Fitting an antibody to a TfoX domain

The surface this antibody covered, on a TfoX N-terminal domain-containing protein from Actinomycetes, was a patch of beta strands and the loops around them. It offered methionines and aromatic rings to pack against, exposed backbone for hydrogen bonds, and a scattering of charged side chains, many of them basic.

The target sequence: MTYDEGLAQRIRERLGEQPAVTEKRMFGGLAFLLHGNMTVAVSDEEVVVRVGTDGSEQALARPEARPMDFTGRPMRGWVTVSGPALAEDAVLDHWITTAVAFADTLPPK

The starting antibody Fv: VH: QVQLVQSGAEVKKPGASVKVSCKASGYDFDYSDYNWVRQAPRQGLEWMGMINPDDDYTRYAQKFKDRVTMTRDTSTSTVYMELSSLRSEDTAVYYCARFDPGFKGKVSGYWGQGTLVTVSS VL: DIVMTQTPLSLSVTPGQPASISCRSSESVRLNDDNSYLYWYLHKPGQPPQLLIYLASKRASGVPDRFSGSGSGTDFTLKISRVEAEDVGVYYCMQNKEGLWTFGGGTKVEIK

In silico complex, binder last:
């Protein structure tokens, strides 16, 4: 198991039980999809958050966020959020809300 | 396991175009960069460019920018590299490649099997 | 463009002995996150290139621990603690600091 199960459960609870939310193993961890579009994923103790290109500047202004760059370049519209910061419920709530807000702008897959 | 399967070998005349496909299977097609690299006979590896299929973002090496186009088809999980105005020095094996998180968080590098493109009179 | 220079051009190694390959970049490949965006590949005859090391020092999935990478900024080393027959091939360093890949010229490793 390559992701923090407790963190995954906290995310699961915030997304709620609904038919539109599915889970898939991706990126060596667990991804949560809304209408087939990825919103967040847990890998080890970090969270990758889809914020969209327009949301990137605001998201990266927060101290716990850095560009998602596992491919050797920052990926537009994605951020990585540090695990220690996610211990605070308010921080986790912020990022889940942000990810859902962006995912709601996407056509279902 | 992620696999990248490329289209078959091609023989082309100078001045023609070639379009090589790279089909991803297994994991998440949309969320990785796909890079194209070639190796001409007796030469090293040479990067040509990349595409991210999520947002169609592309970057091309300066040497190829006027002749290369990279595209994707999300419905078939396939990326394409098209090289126009072919010359004999474009004879090479063409690879697609991506990085992907592996099990237990370690990064994996995945490469297609390569596509030989031969440009001859 | 960032130029990557590898030394030596070739290396002949007795099985079980160590090998060391150097890679230098014409400018720093380190970004604001303090990672050096430097990668090592092995290209064996008849196979696609295989990723060995990413971000200068991290082993890719499935890569044996006899491979190690070190260095930062502009100066990098790949070490093989005990060369085995399956390690034969051409080793390339590669940088992708801003998403533009540049390969070194390669180092051919042979068993003697």
């Amino acid at each position: 198991m390559t992701y923090d199960e407790g963190l995954a459960q906290r995310i699961r609870e915030r997304l709620g039980e609904q038919p539109a939310v599915t889970e898939k193993r991706m990126f060596g961890g667990l991804a949560f999809l809304l209408h087939g579009n990825m919103t967040v994923a847990v890998s080890d103790e970090e969270v990758v958050v889809r914020v969209g290109t327009d949301g990137s500047e605001q998201a990266l202004a927060r101290p716990e966020a850095r560009p998602m760059d596992f491919t050797g370049r920052p990926m537009r519209g994605w951020v990585t959020v540090s695990g220690p910061a996610l211990a605070e419920d308010a921080v986790l709530d912020h990022w889940i809300t942000t990810a859902v807000a962006f995912a709601d702008t996407l056509p279902p897959k | 396991q992620v696999q990248l399967v490329q289209s078959g070998a091609e023989v082309k005349k100078p001045g023609a175009s070639v379009k090589v496909s790279c089909k991803a299977s297994g994991y998440d097609f949309d969320y990785s960069d796909y890079n194209w690299v070639r190796q001409a006979p007796r030469q090293g590896l040479e990067w040509m460019g990349m595409i991210n299929p999520d947002d169609d973002y592309t970057r091309y090496a300066q040497k190829f920018k006027d002749r290369v186009t990279m595209t994707r088809d999300t419905s078939t999980s396939t990326v394409y590299m098209e090289l126009s105005s072919l010359r004999s020095e474009d004879t090479a094996v063409y690879y697609c490649a991506r990085f992907d998180p592996g099990f237990k968080g370690k990064v994996s590098g995945y490469w297609g099997q390569g596509t030989l493109v031969t440009v001859s009179s | 463009d960032i130029v990557m220079t590898q030394t030596p051009l070739s290396l002949s190694v007795t099985p079980g002995q160590p090998a060391s390959i150097s890679c230098r970049s014409s400018e720093s490949v380190r970004l604001n996150d303090d990672n050096s965006y430097l990668y090592w590949y092995l290209h064996k005859p008849g196979q696609p290139p295989q990723l060995l090391i990413y971000l200068a020092s991290k082993r890719a999935s499935g890569v044996p621990d006899r491979f190690s990478g070190s260095g930062s900024g502009t100066d990098f080393t790949l070490k093989i603690s005990r060369v085995e027959a399956e390690d034969v091939g051409v080793y390339y360093c590669m940088q992708n600091k801003e998403g533009l890949w540049t390969f070194g010229g390669g180092t051919k490793v042979e068993i003697k």

Every structure and outcome here came from a computer prediction, and none was measured in a lab. Residues are numbered sequentially along each chain, without an antibody numbering scheme. Binder residues are marked heavy or light, and unmarked numbered residues belong to the target.

At the start, heavy Tyr31 lay against the target's Met26, Phe27, Met38 and Trp78. Heavy Asp30, heavy Asp33 and heavy Asp54 formed salt bridges with Lys109, Arg73 and Arg50, respectively. The light chain met the target loop around Asp69 and Gly72. Each step mutated the reference, meaning the best design so far.

The first step assessed light K97W, and the binder was predicted to perform like the reference. The lysine, in CDR-L3, only grazed Gly72, and the tryptophan did the same. A large ring apparently had little to offer with so little target in reach, and the mutation was not kept.

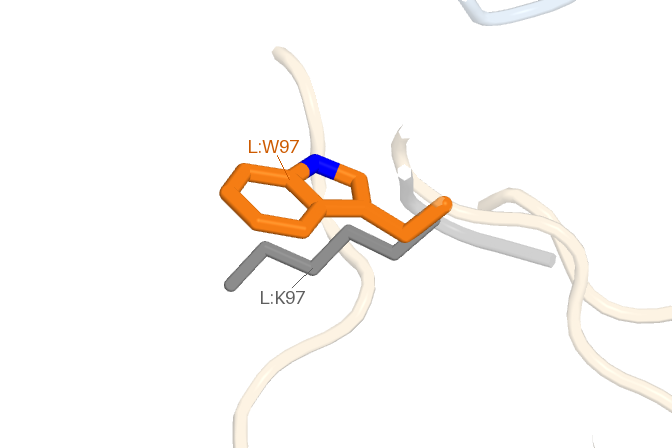
Light K97W is shown with the old side chain in gray and the new in orange, and no target residue, blue in other close-ups, is near enough to draw. Throughout, dashed lines are the polar contacts of just the one model drawn; the text follows the consensus of the predictions, so the two can differ.

With light E98L in place, the binder was expected to hold the target more loosely. This CDR-L3 glutamate had made only glancing contact with Gly72 and Arg73, and the variant could not be placed reliably. Losing a negative charge near Arg73 may have mattered, but such faint contacts do not settle the cause.

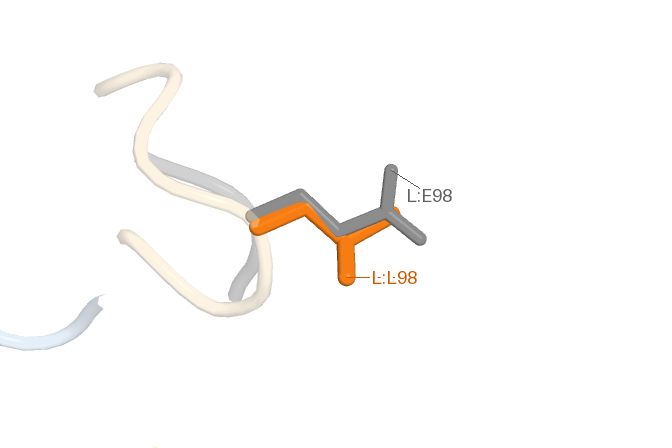
Light E98L is laid onto the reference pose, with no target residue close enough to show.

For heavy D33F, the computed effect on binding was unfavorable. The CDR-H1 aspartate had paired with Arg73, whereas the variant had no dependable pose. Phenylalanine is uncharged and much larger, so either the lost salt bridge or crowding could have been responsible.

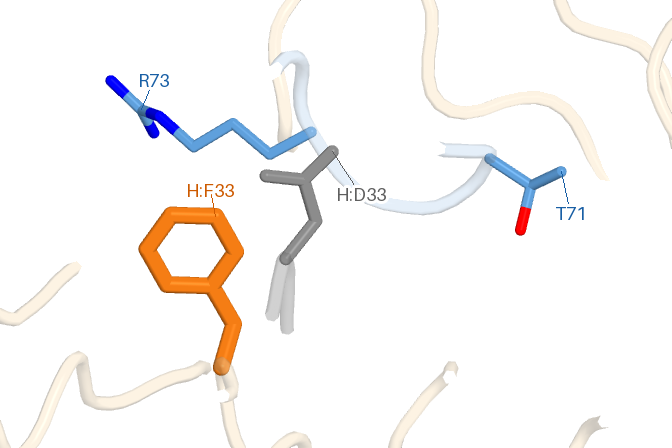
Heavy D33F is shown with the target's Thr71 and Arg73.

Next came heavy D28R, and predicted affinity worsened. The aspartate, also in CDR-H1, had rested against Met26, and with arginine the binding arrangement became uncertain. No salt bridge had been there to lose, though a long, positive side chain may have been unwelcome on a surface that included Lys109.

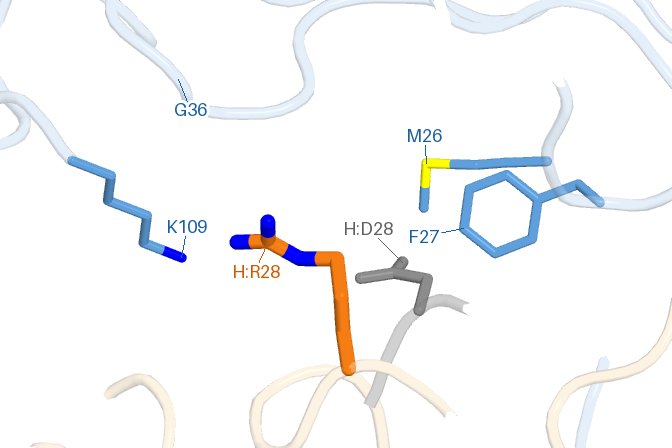
Heavy D28R appears with the target's Met26, Phe27, Gly36 and Lys109.

Introduced together, heavy Y57R/F99L and light Y37W compromised the modelled affinity. Heavy Tyr57 in CDR-H2 had lain against Arg73 and Arg76, and heavy Phe99 in CDR-H3 against Thr71. Light Tyr37 in CDR-L1 had hydrogen bonded to Asp69 and touched Gly72. No trustworthy pose emerged for the variant. An arginine beside two others invites repulsion, and tryptophan lacks tyrosine's hydroxyl, but the loss cannot be assigned to any one mutation.

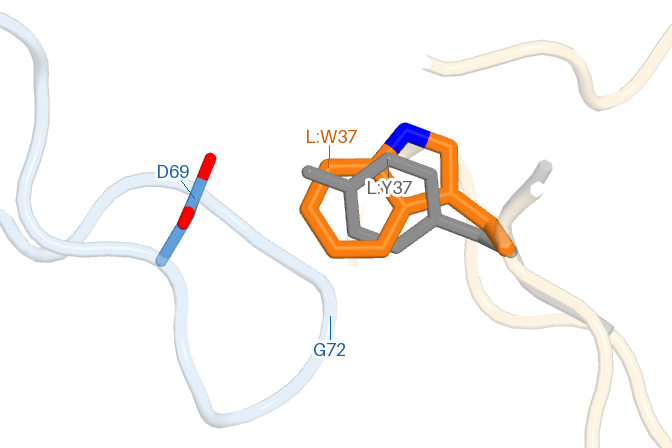
Light Y37W is laid onto the reference pose beside the target's Asp69 and Gly72.

The heavy D33T variant was predicted to bind worse. The aspartate that had bridged to Arg73 was gone, and the new contacts could not be determined. Threonine is polar and similar in size to aspartate, so missing charge now looked a better explanation at this position than bulk.

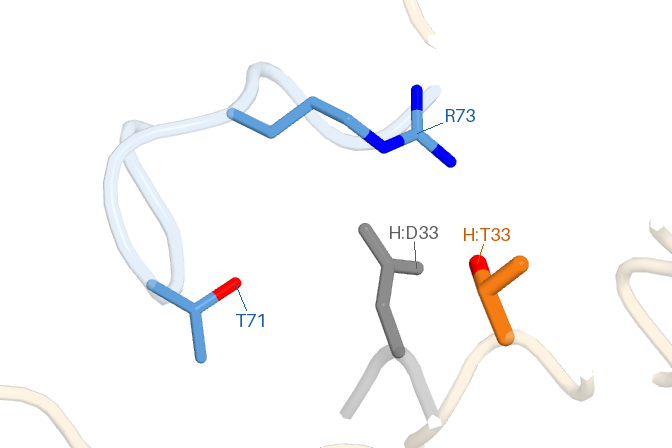
Heavy D33T is shown with the target's Thr71 and Arg73.

When heavy D54W was assessed, the binder underperformed the reference in the prediction. This CDR-H2 aspartate had formed a salt bridge with Arg50, and the variant found no convincing position on the target. The added hydrophobic surface presumably could not make up for the charge pair.

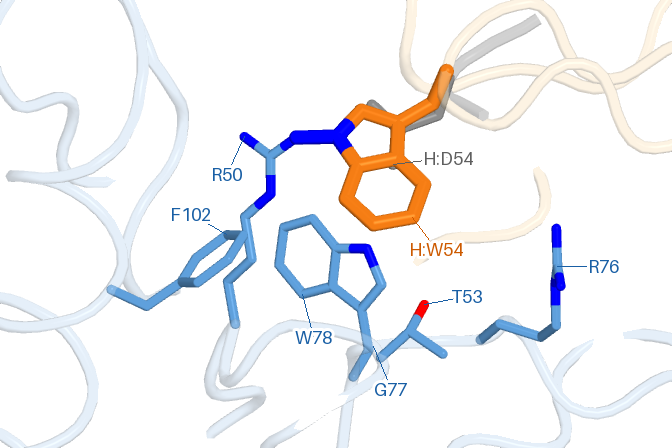
Heavy D54W is shown among target residues including Arg50, Thr53, Arg76 and Trp78.

Once heavy D33Y was made, modelled binding was looser. The Arg73 salt bridge again gave way to an uncertain pose. Tyrosine can stack against arginine and form hydrogen bonds, but like phenylalanine and threonine it is neutral, which suggests that this position needed its negative charge. The starting design remained the reference.

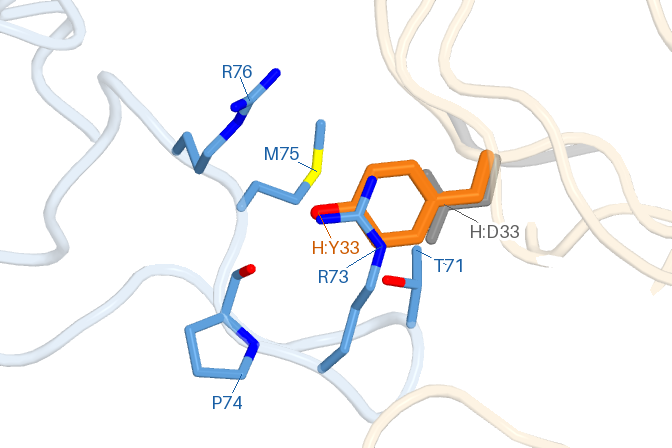
Heavy D33Y is laid onto the reference pose with the target's Thr71, Arg73, Pro74, Met75 and Arg76.

The predicted effect of heavy P101Y was strongly favorable. The CDR-H3 proline had packed against Phe27 and Phe70. The tyrosine packed against Phe70 and Thr71, while its backbone hydrogen bonded to the backbones of Phe27 and Gly28. Nearby, heavy Phe103 gained contact with Arg25.

Proline restricts a loop's shape and has no backbone NH to donate. Replacing it plausibly let CDR-H3 pair with one target loop while the new ring covered another. This variant became the reference.

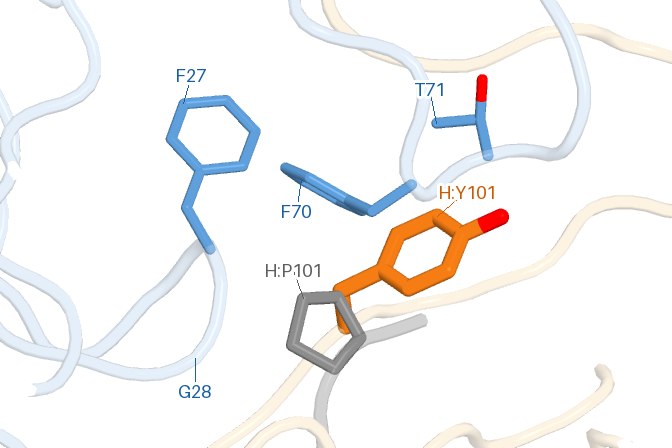
Heavy P101Y is shown with the target's Phe27, Gly28, Phe70 and Thr71.

Light L31Y followed, and computed affinity fell sharply. The CDR-L1 leucine had touched Gly72. The tyrosine kept that contact and added packing and a hydrogen bond with Asp69, so its own contacts do not explain the drop.

Elsewhere, heavy Asp54 lost a hydrogen bond to Trp78, and heavy Tyr101 lost its backbone bond to Phe27. Heavy Phe103 left Arg25 for Val42 and Ser43, and heavy Asp28 picked up Met26. This wider rearrangement may have cost more than the tyrosine gained, and the reference stayed as it was.

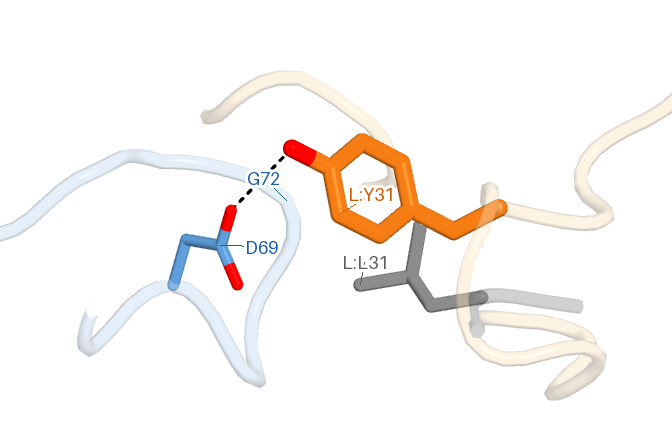
Light L31Y is shown with the target's Asp69 and Gly72.

Introducing heavy D55S with light L31S/K97Y severely weakened the expected affinity. In the reference, heavy Asp55 in CDR-H2 bridged to Arg76, light Leu31 sat against Gly72, and light Lys97 brushed the same glycine. The variant's pose was too uncertain to read. The serines removed a charge and some packing surface, both plausible costs, but this step could not separate the three mutations.

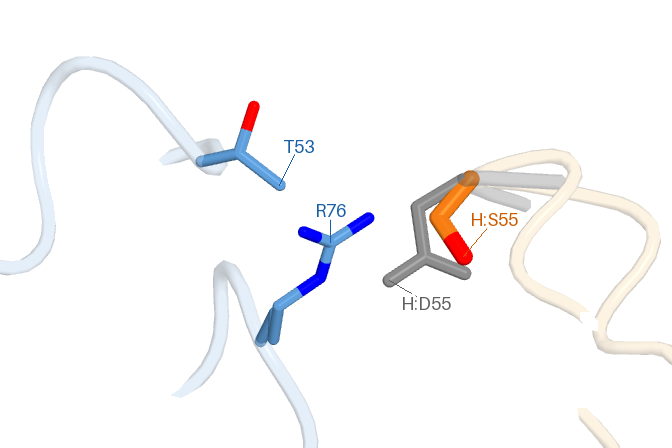
Heavy D55S is laid onto the reference pose with the target's Thr53 and Arg76.

The variant combining heavy S32H/G102D with light L31Y was predicted to bind better, and it became the reference. In CDR-H1, heavy Ser32 had made no consistent contact, and the histidine just reached Phe27. In CDR-H3, heavy Gly102 had shared a backbone hydrogen bond with Gly28, whereas the aspartate packed against Phe27. Light Tyr31 again added Asp69 to its contact with Gly72.

Heavy Phe103 left Arg25, packed against Phe27 and Ala41, and formed a backbone hydrogen bond with Phe27. Meanwhile heavy Tyr101 lost its own bond to Phe27, and heavy Tyr31 stopped touching that residue. A better seated CDR-H3 may explain the gain. Light L31Y had been harmful alone, so its context evidently mattered, but neither heavy mutation was tested separately.

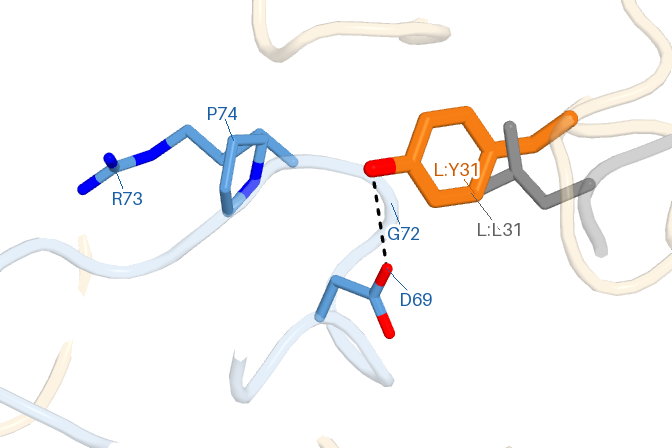
Light L31Y is shown with the target's Asp69, Gly72, Arg73 and Pro74.

For heavy G105L, the modelled effect was strongly unfavorable. This CDR-H3 glycine had no regular partner on the target, and the leucine merely skimmed Met1. Yet packing was lost between heavy Tyr101 and Thr71, light Tyr31 and Asp69, and light Tyr37 and Gly72. Glycine's small size or backbone freedom may have helped the loop settle in a way that supported those contacts.

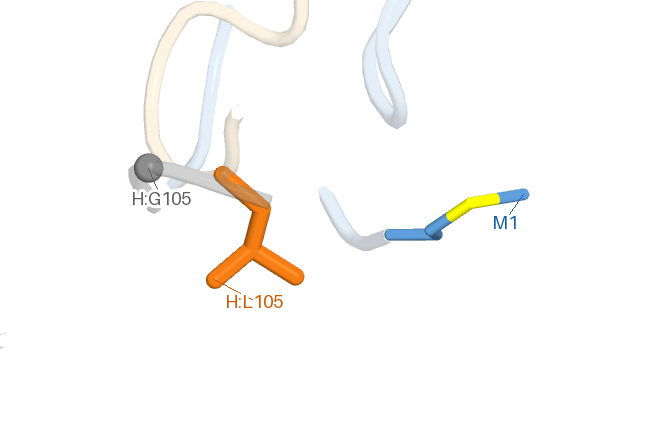
Heavy G105L is shown with the target's Met1.

Then came heavy F99L/G105L with light D33S, and predicted affinity worsened. Heavy Phe99 and, in CDR-L1, light Asp33 had no stable target contacts in the reference, and their replacements made none. Heavy Leu105 this time reached Phe70, as did light Tyr31, while heavy Tyr31 and heavy His32 packed against Phe27. However, heavy Tyr31 lost a hydrogen bond to Lys109, heavy Phe103 left Val42, and light Tyr31 left Gly72. The outcome was consistent with a need for the glycine, though the contacts do not say why the loss was milder than with heavy G105L alone.

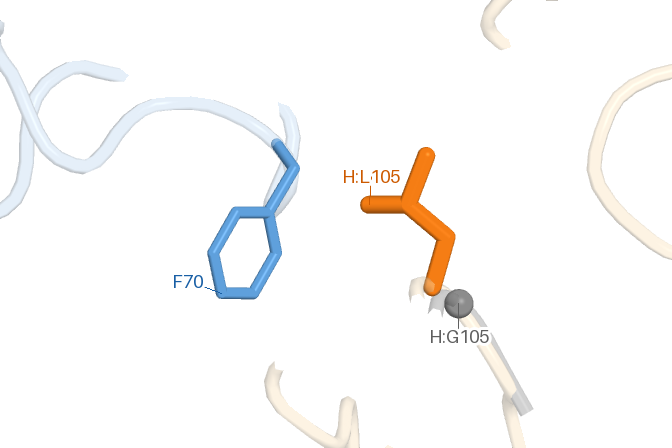
Heavy G105L is shown with the target's Phe70.

The best design overall carried heavy S32H/P101Y/G102D and light L31Y. It was predicted to bind far better than the start, with a confidently modelled interface.

Its sequence: VH: QVQLVQSGAEVKKPGASVKVSCKASGYDFDYHDYNWVRQAPRQGLEWMGMINPDDDYTRYAQKFKDRVTMTRDTSTSTVYMELSSLRSEDTAVYYCARFDYDFKGKVSGYWGQGTLVTVSS VL: DIVMTQTPLSLSVTPGQPASISCRSSESVRYNDDNSYLYWYLHKPGQPPQLLIYLASKRASGVPDRFSGSGSGTDFTLKISRVEAEDVGVYYCMQNKEGLWTFGGGTKVEIK

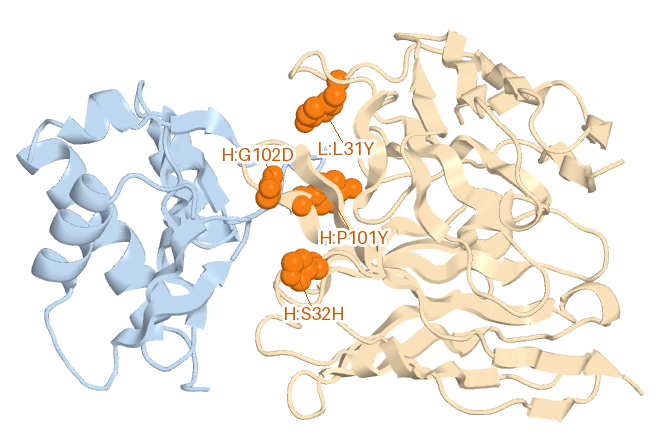
The whole final complex is shown with the target in pale blue, the binder in pale orange and the side chains that differ from the start as orange spheres.

For this target, the predictions favored acidic side chains facing the basic ones: heavy Asp30 at Lys109, heavy Asp33 at Arg73, heavy Asp54 at Arg50 and heavy Asp55 at Arg76. The evidence was firmest for heavy Asp33, where every neutral replacement tried fared worse. Aromatic residues supplied much of the packing, with heavy Tyr31 against Met26, Met38 and Trp78, and heavy Tyr57 along Arg73 and Arg76.

They also favored a CDR-H3 offering both rings and backbone hydrogen bonding. Tyrosine in place of proline at heavy position 101 gave the clearest gain and covered Phe70 and Thr71. Heavy Phe103 ended up bonded to the Phe27 backbone and nestled against Ala41, Val42, Val48 and Phe70, with heavy Lys104 bridging to Asp44. Light Tyr31 at Asp69 was favored only alongside heavy S32H/G102D.

The predictions argued against neutralizing the bridging aspartates, reversing the charge of heavy Asp28, or putting leucine in place of light Glu98 or heavy Gly105. They also cautioned against trusting a new local contact before checking what had shifted across the rest of the interface.